Nanobody design against an Acidobacteriota carrier domain-containing protein

The target is a carrier domain-containing protein from an Acidobacteriota bacterium, or possibly one domain of it: MSSIEMVEDIKRLIIELKPEVAGKVNDEARLQSEIGLTSVEIIDLVIAAEDEFEIEIPDDDTGELMDATVLDLALRVKSLISV

The starting nanobody, numbered sequentially rather than by an antibody scheme, is: QVQLQESGGGLVQAGGSLRLSCAASERTPSTNVMGWFRQGPGKEREFAAAIIWRIAVTYYADSVKGRFTISRDNDKNTVYLQMNSLKPDDTAVYYCAAGRRASDDRYSKPGNYKYWGQGTQVTVSS

In silico complex, binder last:
Amino acid sequence: MSSIEMVEDIKRLIIELKPEVAGKVNDEARLQSEIGLTSVEIIDLVIAAEDEFEIEIPDDDTGELMDATVLDLALRVKSLISV
Amino acid sequence: QVQLQESGGGLVQAGGSLRLSCAASERTPSTNVMGWFRQGPGKEREFAAAIIWRIAVTYYADSVKGRFTISRDNDKNTVYLQMNSLKPDDTAVYYCAAGRRASDDRYSKPGNYKYWGQGTQVTVSS
Repeated sequence: MSSIEMVEDIKRLIIELKPEVAGKVNDEARLQSEIGLTSVEIIDLVIAAEDEFEIEIPDDDTGELMDATVLDLALRVKSLISV
Repeated sequence: QVQLQESGGGLVQAGGSLRLSCAASERTPSTNVMGWFRQGPGKEREFAAAIIWRIAVTYYADSVKGRFTISRDNDKNTVYLQMNSLKPDDTAVYYCAAGRRASDDRYSKPGNYKYWGQGTQVTVSS
């Protein structure tokens, strides 16, 4: 239920950030190695998600998130909302 | 409300060194990119250096590359600008700035930065 909505929200944020990768964005695509976001673009995405969902993603998560899948990011974001 | 407090400016002879500090009152998404800008007499404010906090990636203007080093201290929410081999042309008011995003060369643009310090004067005498 909310996981499906979160995945769609993350996809929207990616496409807003970098419209040219829209065709590469799917649930199982890795942010860096498959979608082709740079490290800086992935940090910008993390910031966009923090702002959209009013959360703080821990700095220690940065390494795990660099080549996470869209689904992985969505699940991490979802886990931070319902504290 | 992020507040930026600069320190370390002053008078130094050409060839000398100074270290500027910029303490941020808190870490937020708006402090992801920390930058130093400078404004010399009668000139426009120009980019000097920036760092992306979470990944410690650094950028420098060509005019300072090799002489200036930007760094950060997570525990103190502070960025530093180490300025070596100073020249009279480095004389300026140096501003610390904080912003959210850095992609597409945003780190070099003053309009990208939401918060600014009041500036610290650096004067390099011959």

All structures and binding effects described here are computed predictions, not measurements.

1. The first mutant carries R27→N in the nanobody's CDR1, where the arginine forms a salt bridge with target D59. Predicted affinity is essentially unchanged, and the starting design remains the running best. The mutant cannot be placed reliably on the target, so its contacts are unknown. Asparagine has no charge with which to make a salt bridge, which tentatively suggests that this one contributes little.

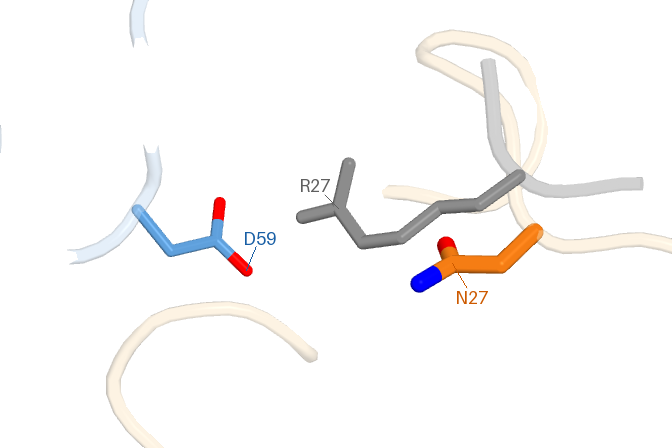
R27→N beside target D59, with the old side chain in gray, the new one in orange and target residues in blue. Each close-up shows one of several predicted models, with close polar atoms joined by dashes; some don't hold up in repeat predictions, and the text doesn't count them.

2. S103→R alters a CDR3 serine that rests against target E41 and hydrogen-bonds to target D44, with a backbone hydrogen bond to D44 as well. Predicted binding is weaker, and no dependable pose emerges. Arginine might seem a natural partner for these acidic residues, but its length probably prevents it from reproducing the close fit of a small hydroxyl side chain.

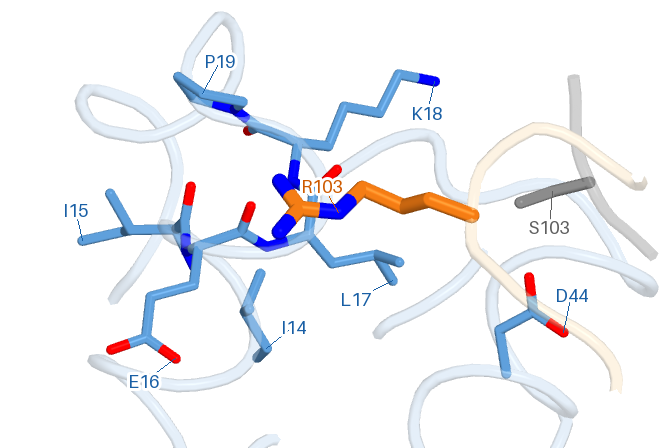
S103→R overlaid on the earlier design's pose, near target L17, K18 and D44.

3. S103→P replaces the same serine, the partner of target E41 and D44, with proline. The mutant has lower predicted affinity and an uncertain position on the target. Proline lacks both a hydroxyl and a backbone NH, and it restricts the shape of the loop. Any of these differences could disturb the hydrogen bonding to D44.

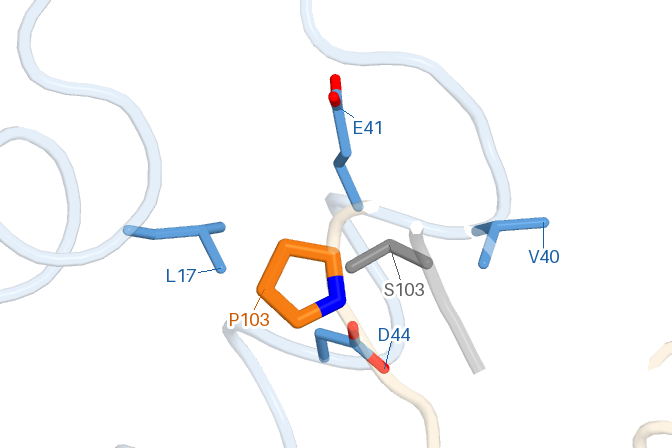
S103→P overlaid on the earlier design's pose, with target V40, E41 and D44.

4. In CDR2, R54→I substitutes an arginine that lies against target I43 and forms salt bridges with target E50 and D59. Predicted affinity is lower, and the model does not settle on a binding mode. Arginine can do two jobs here, covering a hydrophobic residue with its stem and pairing with carboxylates through its tip. Isoleucine could plausibly do only the first.

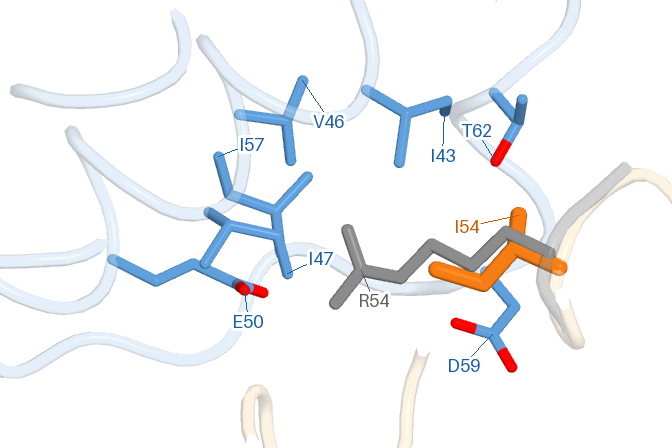
R54→I overlaid on the earlier design's pose, with target I43, E50 and D59.

5. I55→V shortens the neighbouring CDR2 residue, which touches target S39 and I43. Predicted binding stays about the same, so the running best keeps its isoleucine. Valine retains the branched, hydrophobic character with one carbon fewer, which may be enough at this position. The pose is too uncertain to show whether the contacts survive.

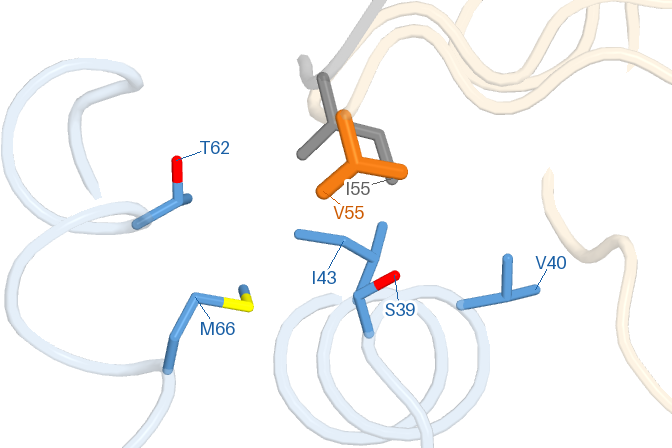
I55→V near target S39, V40 and I43.

6. This mutant combines N32→Y in CDR1 with A102→Y in CDR3. The asparagine contacts target I47, and the alanine's backbone hydrogen-bonds to target D44. Together the substitutions give weaker predicted binding, with no trustworthy model of the complex. Both put a large ring where a small residue lies close to a target helix, so crowding is a reasonable guess, although neither can be blamed individually.

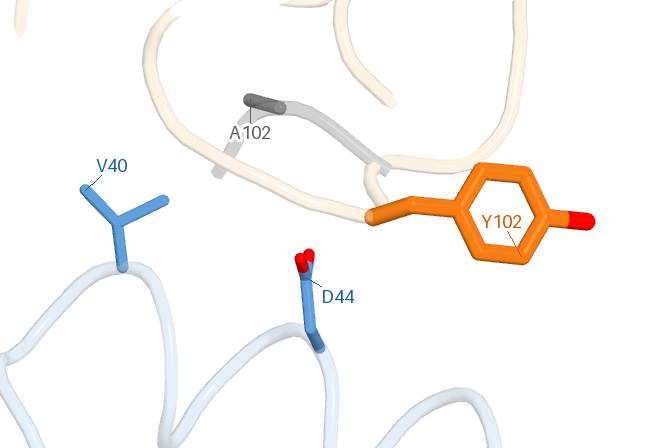
A102→Y overlaid on the earlier design's pose, with target V40 and D44.

7. R101→S and S103→T are made together in CDR3, where R101 leans on target D44 and S103 engages target E41 and D44. Predicted affinity holds about level, and neither substitution is carried forward. S101 hydrogen-bonds to D44, while T103 keeps a hydrogen bond to D44 and touches target V40 as well as E41. The backbone bonds from nanobody positions 102 and 103 to D44 disappear, as does an unfavorable approach of nanobody D104 to the like-charged E41. Gains and losses appear to cancel.

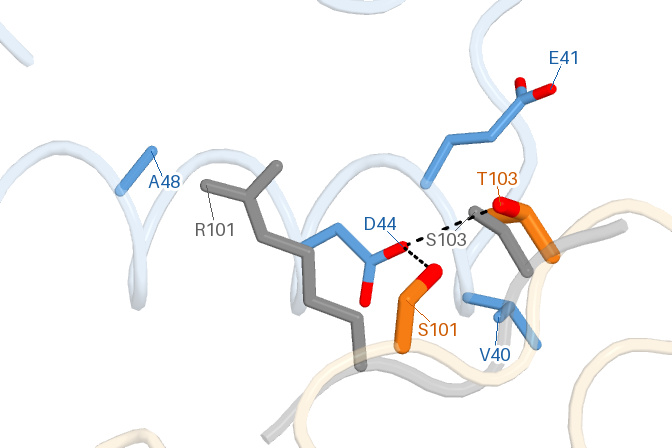
R101→S and S103→T with target V40, E41, D44 and A48.

8. S103→F puts an aromatic ring in place of the serine that contacts target E41 and hydrogen-bonds to target D44. The result is lower predicted affinity, and the mutant's placement is unreliable. Phenylalanine is bulky and has no side-chain hydrogen bond to offer a carboxylate. The results so far suggest that position 103 suits a small residue bearing a hydroxyl.

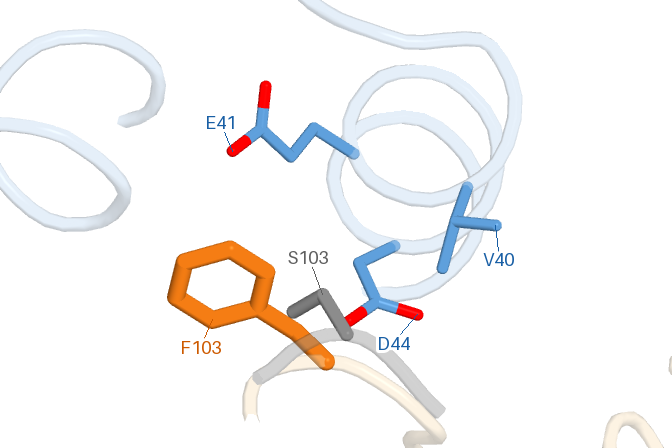
S103→F beside target V40, E41 and D44.

9. The next mutant pairs I52→T in CDR2 with R101→D in CDR3. I52 only grazes target V40 and I43, while R101 rests on target D44. Predicted binding is weaker, and the prediction yields no clear pose. An aspartate beside D44 would be expected to repel it, and threonine offers less nonpolar surface to V40 and I43. Either could account for the result.

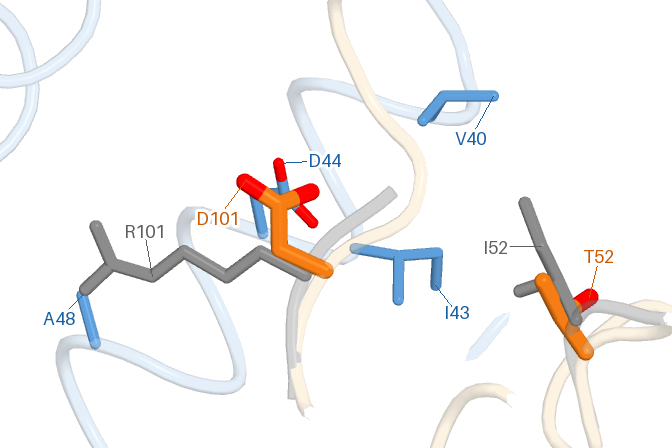
I52→T and R101→D overlaid on the earlier design's pose, with target V40, I43, D44 and A48.

10. R101→F is made alone, exchanging the arginine that lies against target D44 for phenylalanine. Predicted affinity is much higher, and this mutant becomes the running best. The ring still touches D44 and extends over target I47 and A48. Elsewhere, nanobody R54 gains hydrogen bonds to target T62 and the backbone of target I57, while nanobody P29 leaves I47. The likely lesson is that position 101 faces a largely hydrophobic patch of helix, despite the nearby acid, and that a flat nonpolar ring covers it better than arginine does.

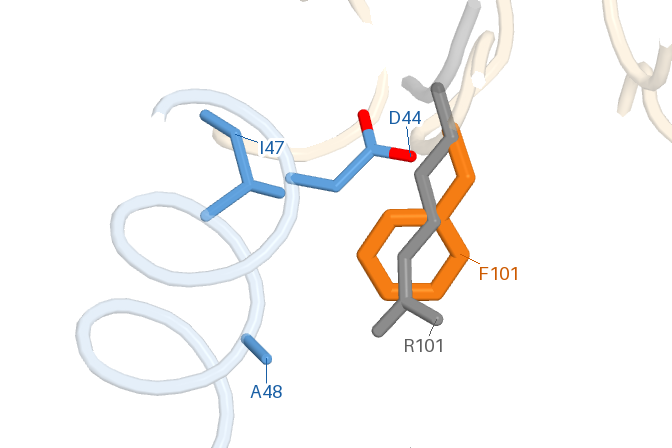
R101→F with target D44, I47 and A48.

11. R54→Y and F101→Y are introduced together. In the running best, R54 touches target I43, forms salt bridges with target E50 and D59, and hydrogen-bonds to target T62 and the I57 backbone. F101 covers target D44, I47 and A48. Predicted binding is far weaker, and no credible pose is found. Tyrosine cannot replace the salt bridges at 54, a loss consistent with mutant 4. An added hydroxyl at 101 might also fit poorly, but this mutant does not separate the two effects.

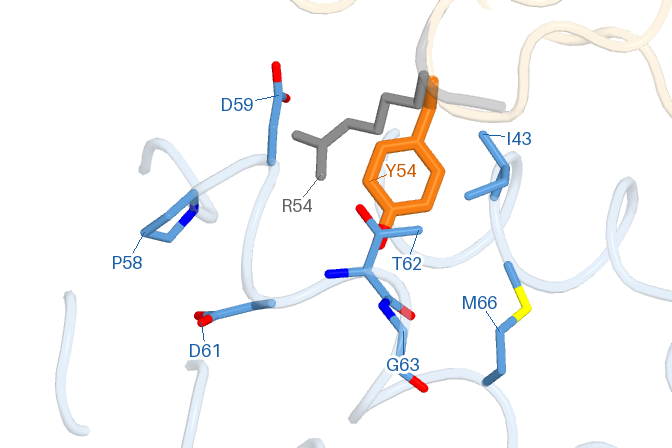
R54→Y overlaid on the earlier design's pose, near target I43, D59 and T62.

12. R100→G removes a CDR3 side chain that contacts target I47 and forms a salt bridge with target D51. The predicted affinity comes out lower. Glycine makes only glancing contact with target D44 and I47. Charge pairing and nonpolar contact are lost at once, and the loop may become more flexible, so this result alone cannot say which property matters.

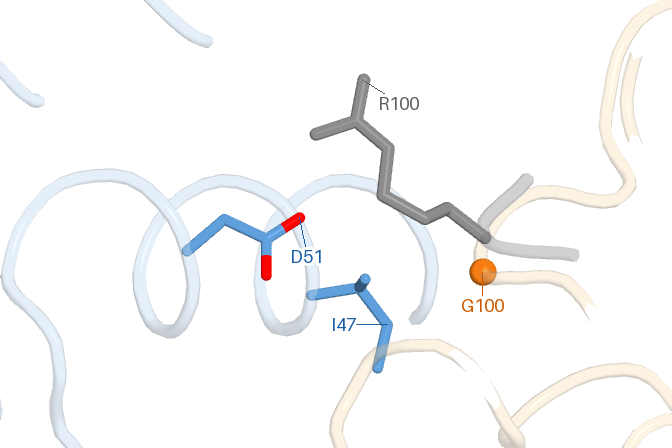
R100→G near target I47 and D51.

13. S103→R is now tested in the running best that carries F101, where the serine still touches target E41 and hydrogen-bonds to target D44. Predicted binding is much weaker, and the mutant has no well-defined position on the target. As in mutant 2, a complementary charge apparently cannot make up for the loss of the serine's compact hydrogen-bonding arrangement.

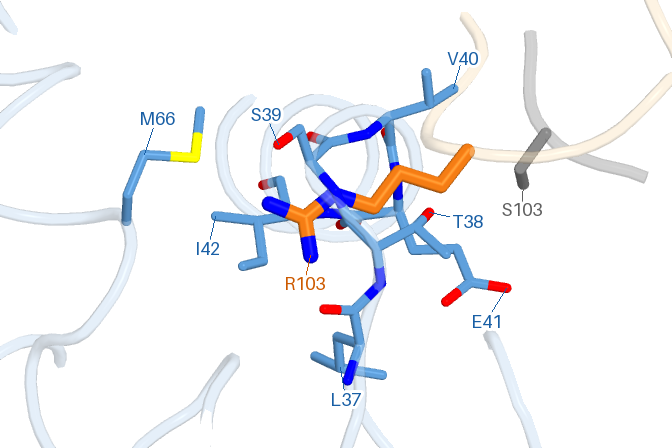
S103→R overlaid on the earlier design's pose, near target S39, V40 and E41.

14. F101→V and S103→Y change both the ring lying over target D44, I47 and A48 and the serine next to target E41 and D44. The pair has far lower predicted affinity and gives no reliable complex. Valine is hydrophobic but probably too short to span the same patch. Tyrosine has a hydroxyl, but carries it on a large ring at a position where bulky residues have fared poorly. How the loss divides between them is unknown.

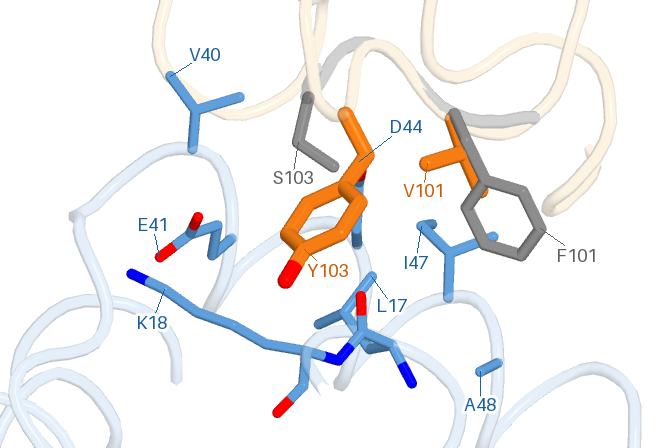
F101→V and S103→Y overlaid on the earlier design's pose, with target E41, D44, I47 and A48.

15. Two CDR1 substitutions, P29→R and N32→S, replace a proline now lying against target E50 and D51 and an asparagine touching target I47. Predicted binding is far weaker. R29 contacts target E50 and E56 and hydrogen-bonds to the backbone of target E50 and I55, while S32 hardly reaches I47. Nanobody I55 and A102 gain contacts with target V40 and I43, respectively. However, F101 comes away from target D44 and I47, and R54 loses its bond to target T62. The new contacts seem to come at the expense of more valuable ones.

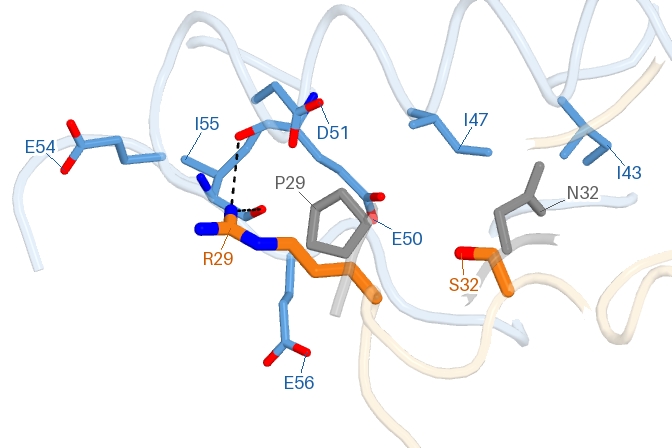
P29→R and N32→S with target I47, E50, D51, I55 and E56.

16. R100→L exchanges the arginine that touches target I47 and pairs with target D51 for an uncharged side chain. Predicted affinity is higher, and the mutant becomes the running best. Leucine sits against both I47 and D51, and nanobody R54 gains a hydrogen bond to the backbone of target P58. Set beside the glycine of mutant 12, this suggests that well-fitted nonpolar bulk matters more here than the salt bridge. Exposed salt bridges often contribute little, because water already solvates both charges well.

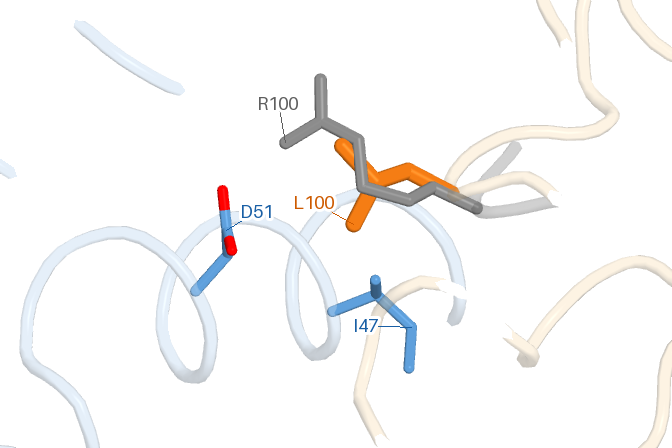
R100→L with target I47 and D51.

17. This mutant combines I52→M in CDR2 with G111→E in CDR3. I52 touches target V40, whereas G111 has no consistent contact with the target. Predicted binding is stronger, and both substitutions enter the running best. M52 reaches target I43 as well as V40, and E111 stays off the interface. Nanobody I55 and V57 now touch V40 and F101 reaches target L17, although R54 loses its bond to target P58. The longer, flexible methionine plausibly improves hydrophobic coverage, but an indirect effect of E111 cannot be excluded.

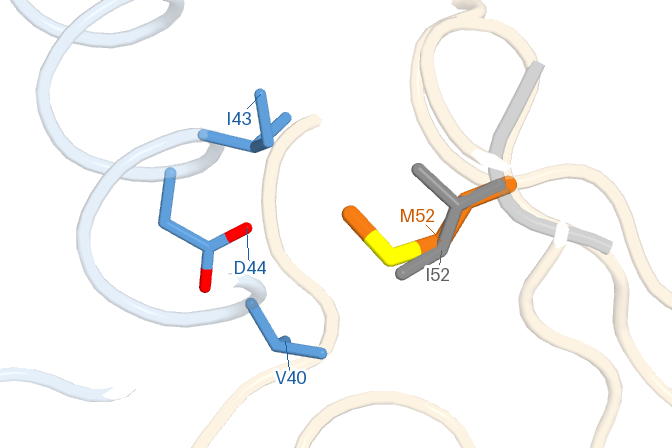
I52→M with target V40, I43 and D44.

18. L100→I replaces the leucine lying against target I47 and D51 with its isomer. Predicted affinity is lower. Isoleucine touches the same target residues, and nanobody N32 gains a hydrogen bond to target D44, but F101 loses contact with I47. Isoleucine branches closer to the backbone, which may shift the loop enough to unseat the neighbouring ring. Shape appears to matter here along with hydrophobicity.

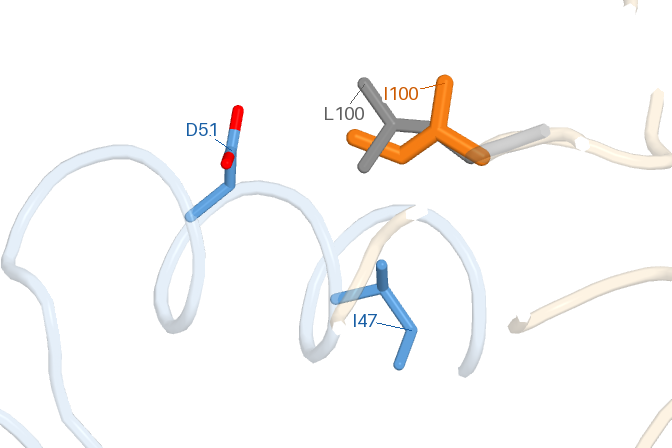
L100→I with target I47 and D51.

19. P29→K places a positive charge where the CDR1 proline rests against target E50 and D51. The mutant shows weaker predicted binding. Lysine touches both acids and target I47, but forms no salt bridge. Meanwhile, nanobody L100 loses target D51, F101 loses target L17, and R106 loses a hydrogen bond to the L17 backbone. As may also be true in mutant 15, replacing the compact, rigid proline with a long side chain seems to disturb the seating of CDR3.

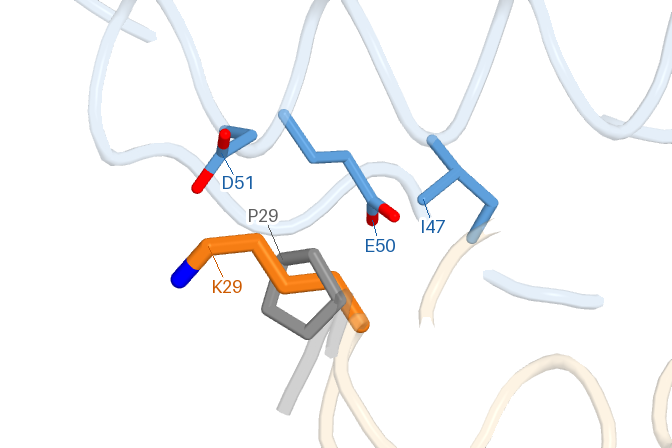
P29→K with target I47, E50 and D51.

The best design overall is mutant 17, which carries I52→M, R100→L, R101→F and G111→E. Its interface is modelled with confidence, and its predicted affinity is much higher than that of the starting nanobody.

Its sequence is: QVQLQESGGGLVQAGGSLRLSCAASERTPSTNVMGWFRQGPGKEREFAAAIMWRIAVTYYADSVKGRFTISRDNDKNTVYLQMNSLKPDDTAVYYCAAGLFASDDRYSKPENYKYWGQGTQVTVSS

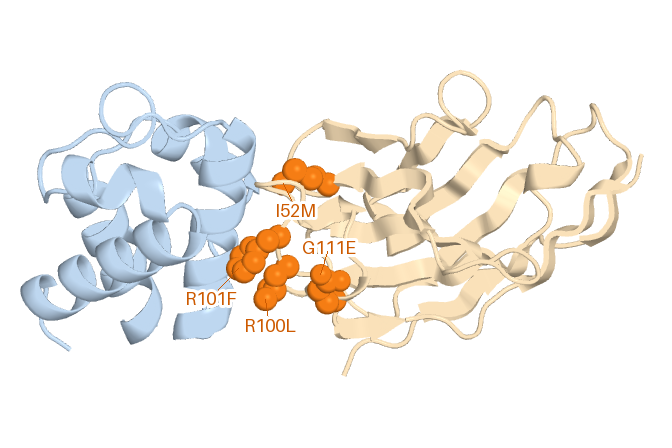
The final complex, with the target in pale blue, the nanobody in pale orange and the side chains that differ from the start as orange spheres.

For this target, the predictions favor covering the hydrophobic residues that lie among the acids of a helical surface. In CDR3, phenylalanine at 101 spans target L17, D44, I47 and A48, and its introduction gives the largest predicted gain. Leucine at 100 covers target I47 and D51 and is preferred to arginine, glycine or isoleucine. In CDR2, M52, I55 and V57 gather around target V40, with M52 and I55 also reaching I43, although methionine is tested only together with E111.

The favored polar contacts are specific ones. Arginine at nanobody position 54 pairs with target E50 and D59 and bonds to the backbone of target I57. A102 and S103 hydrogen-bond to target D44, and position 103 appears to need a small hydroxyl side chain, with threonine tolerated in the one pairing tested. In CDR1, the predictions favor keeping the compact P29 and N32, while the salt bridge from R27 seems less important.

The models argue against bulky residues or proline at 103, against giving up the arginine at 54, and against long basic side chains at 29. Adding positive charge simply because the target is acidic is not rewarded. A new contact is best judged together with its effect on the rest of the interface, especially on the fit of F101.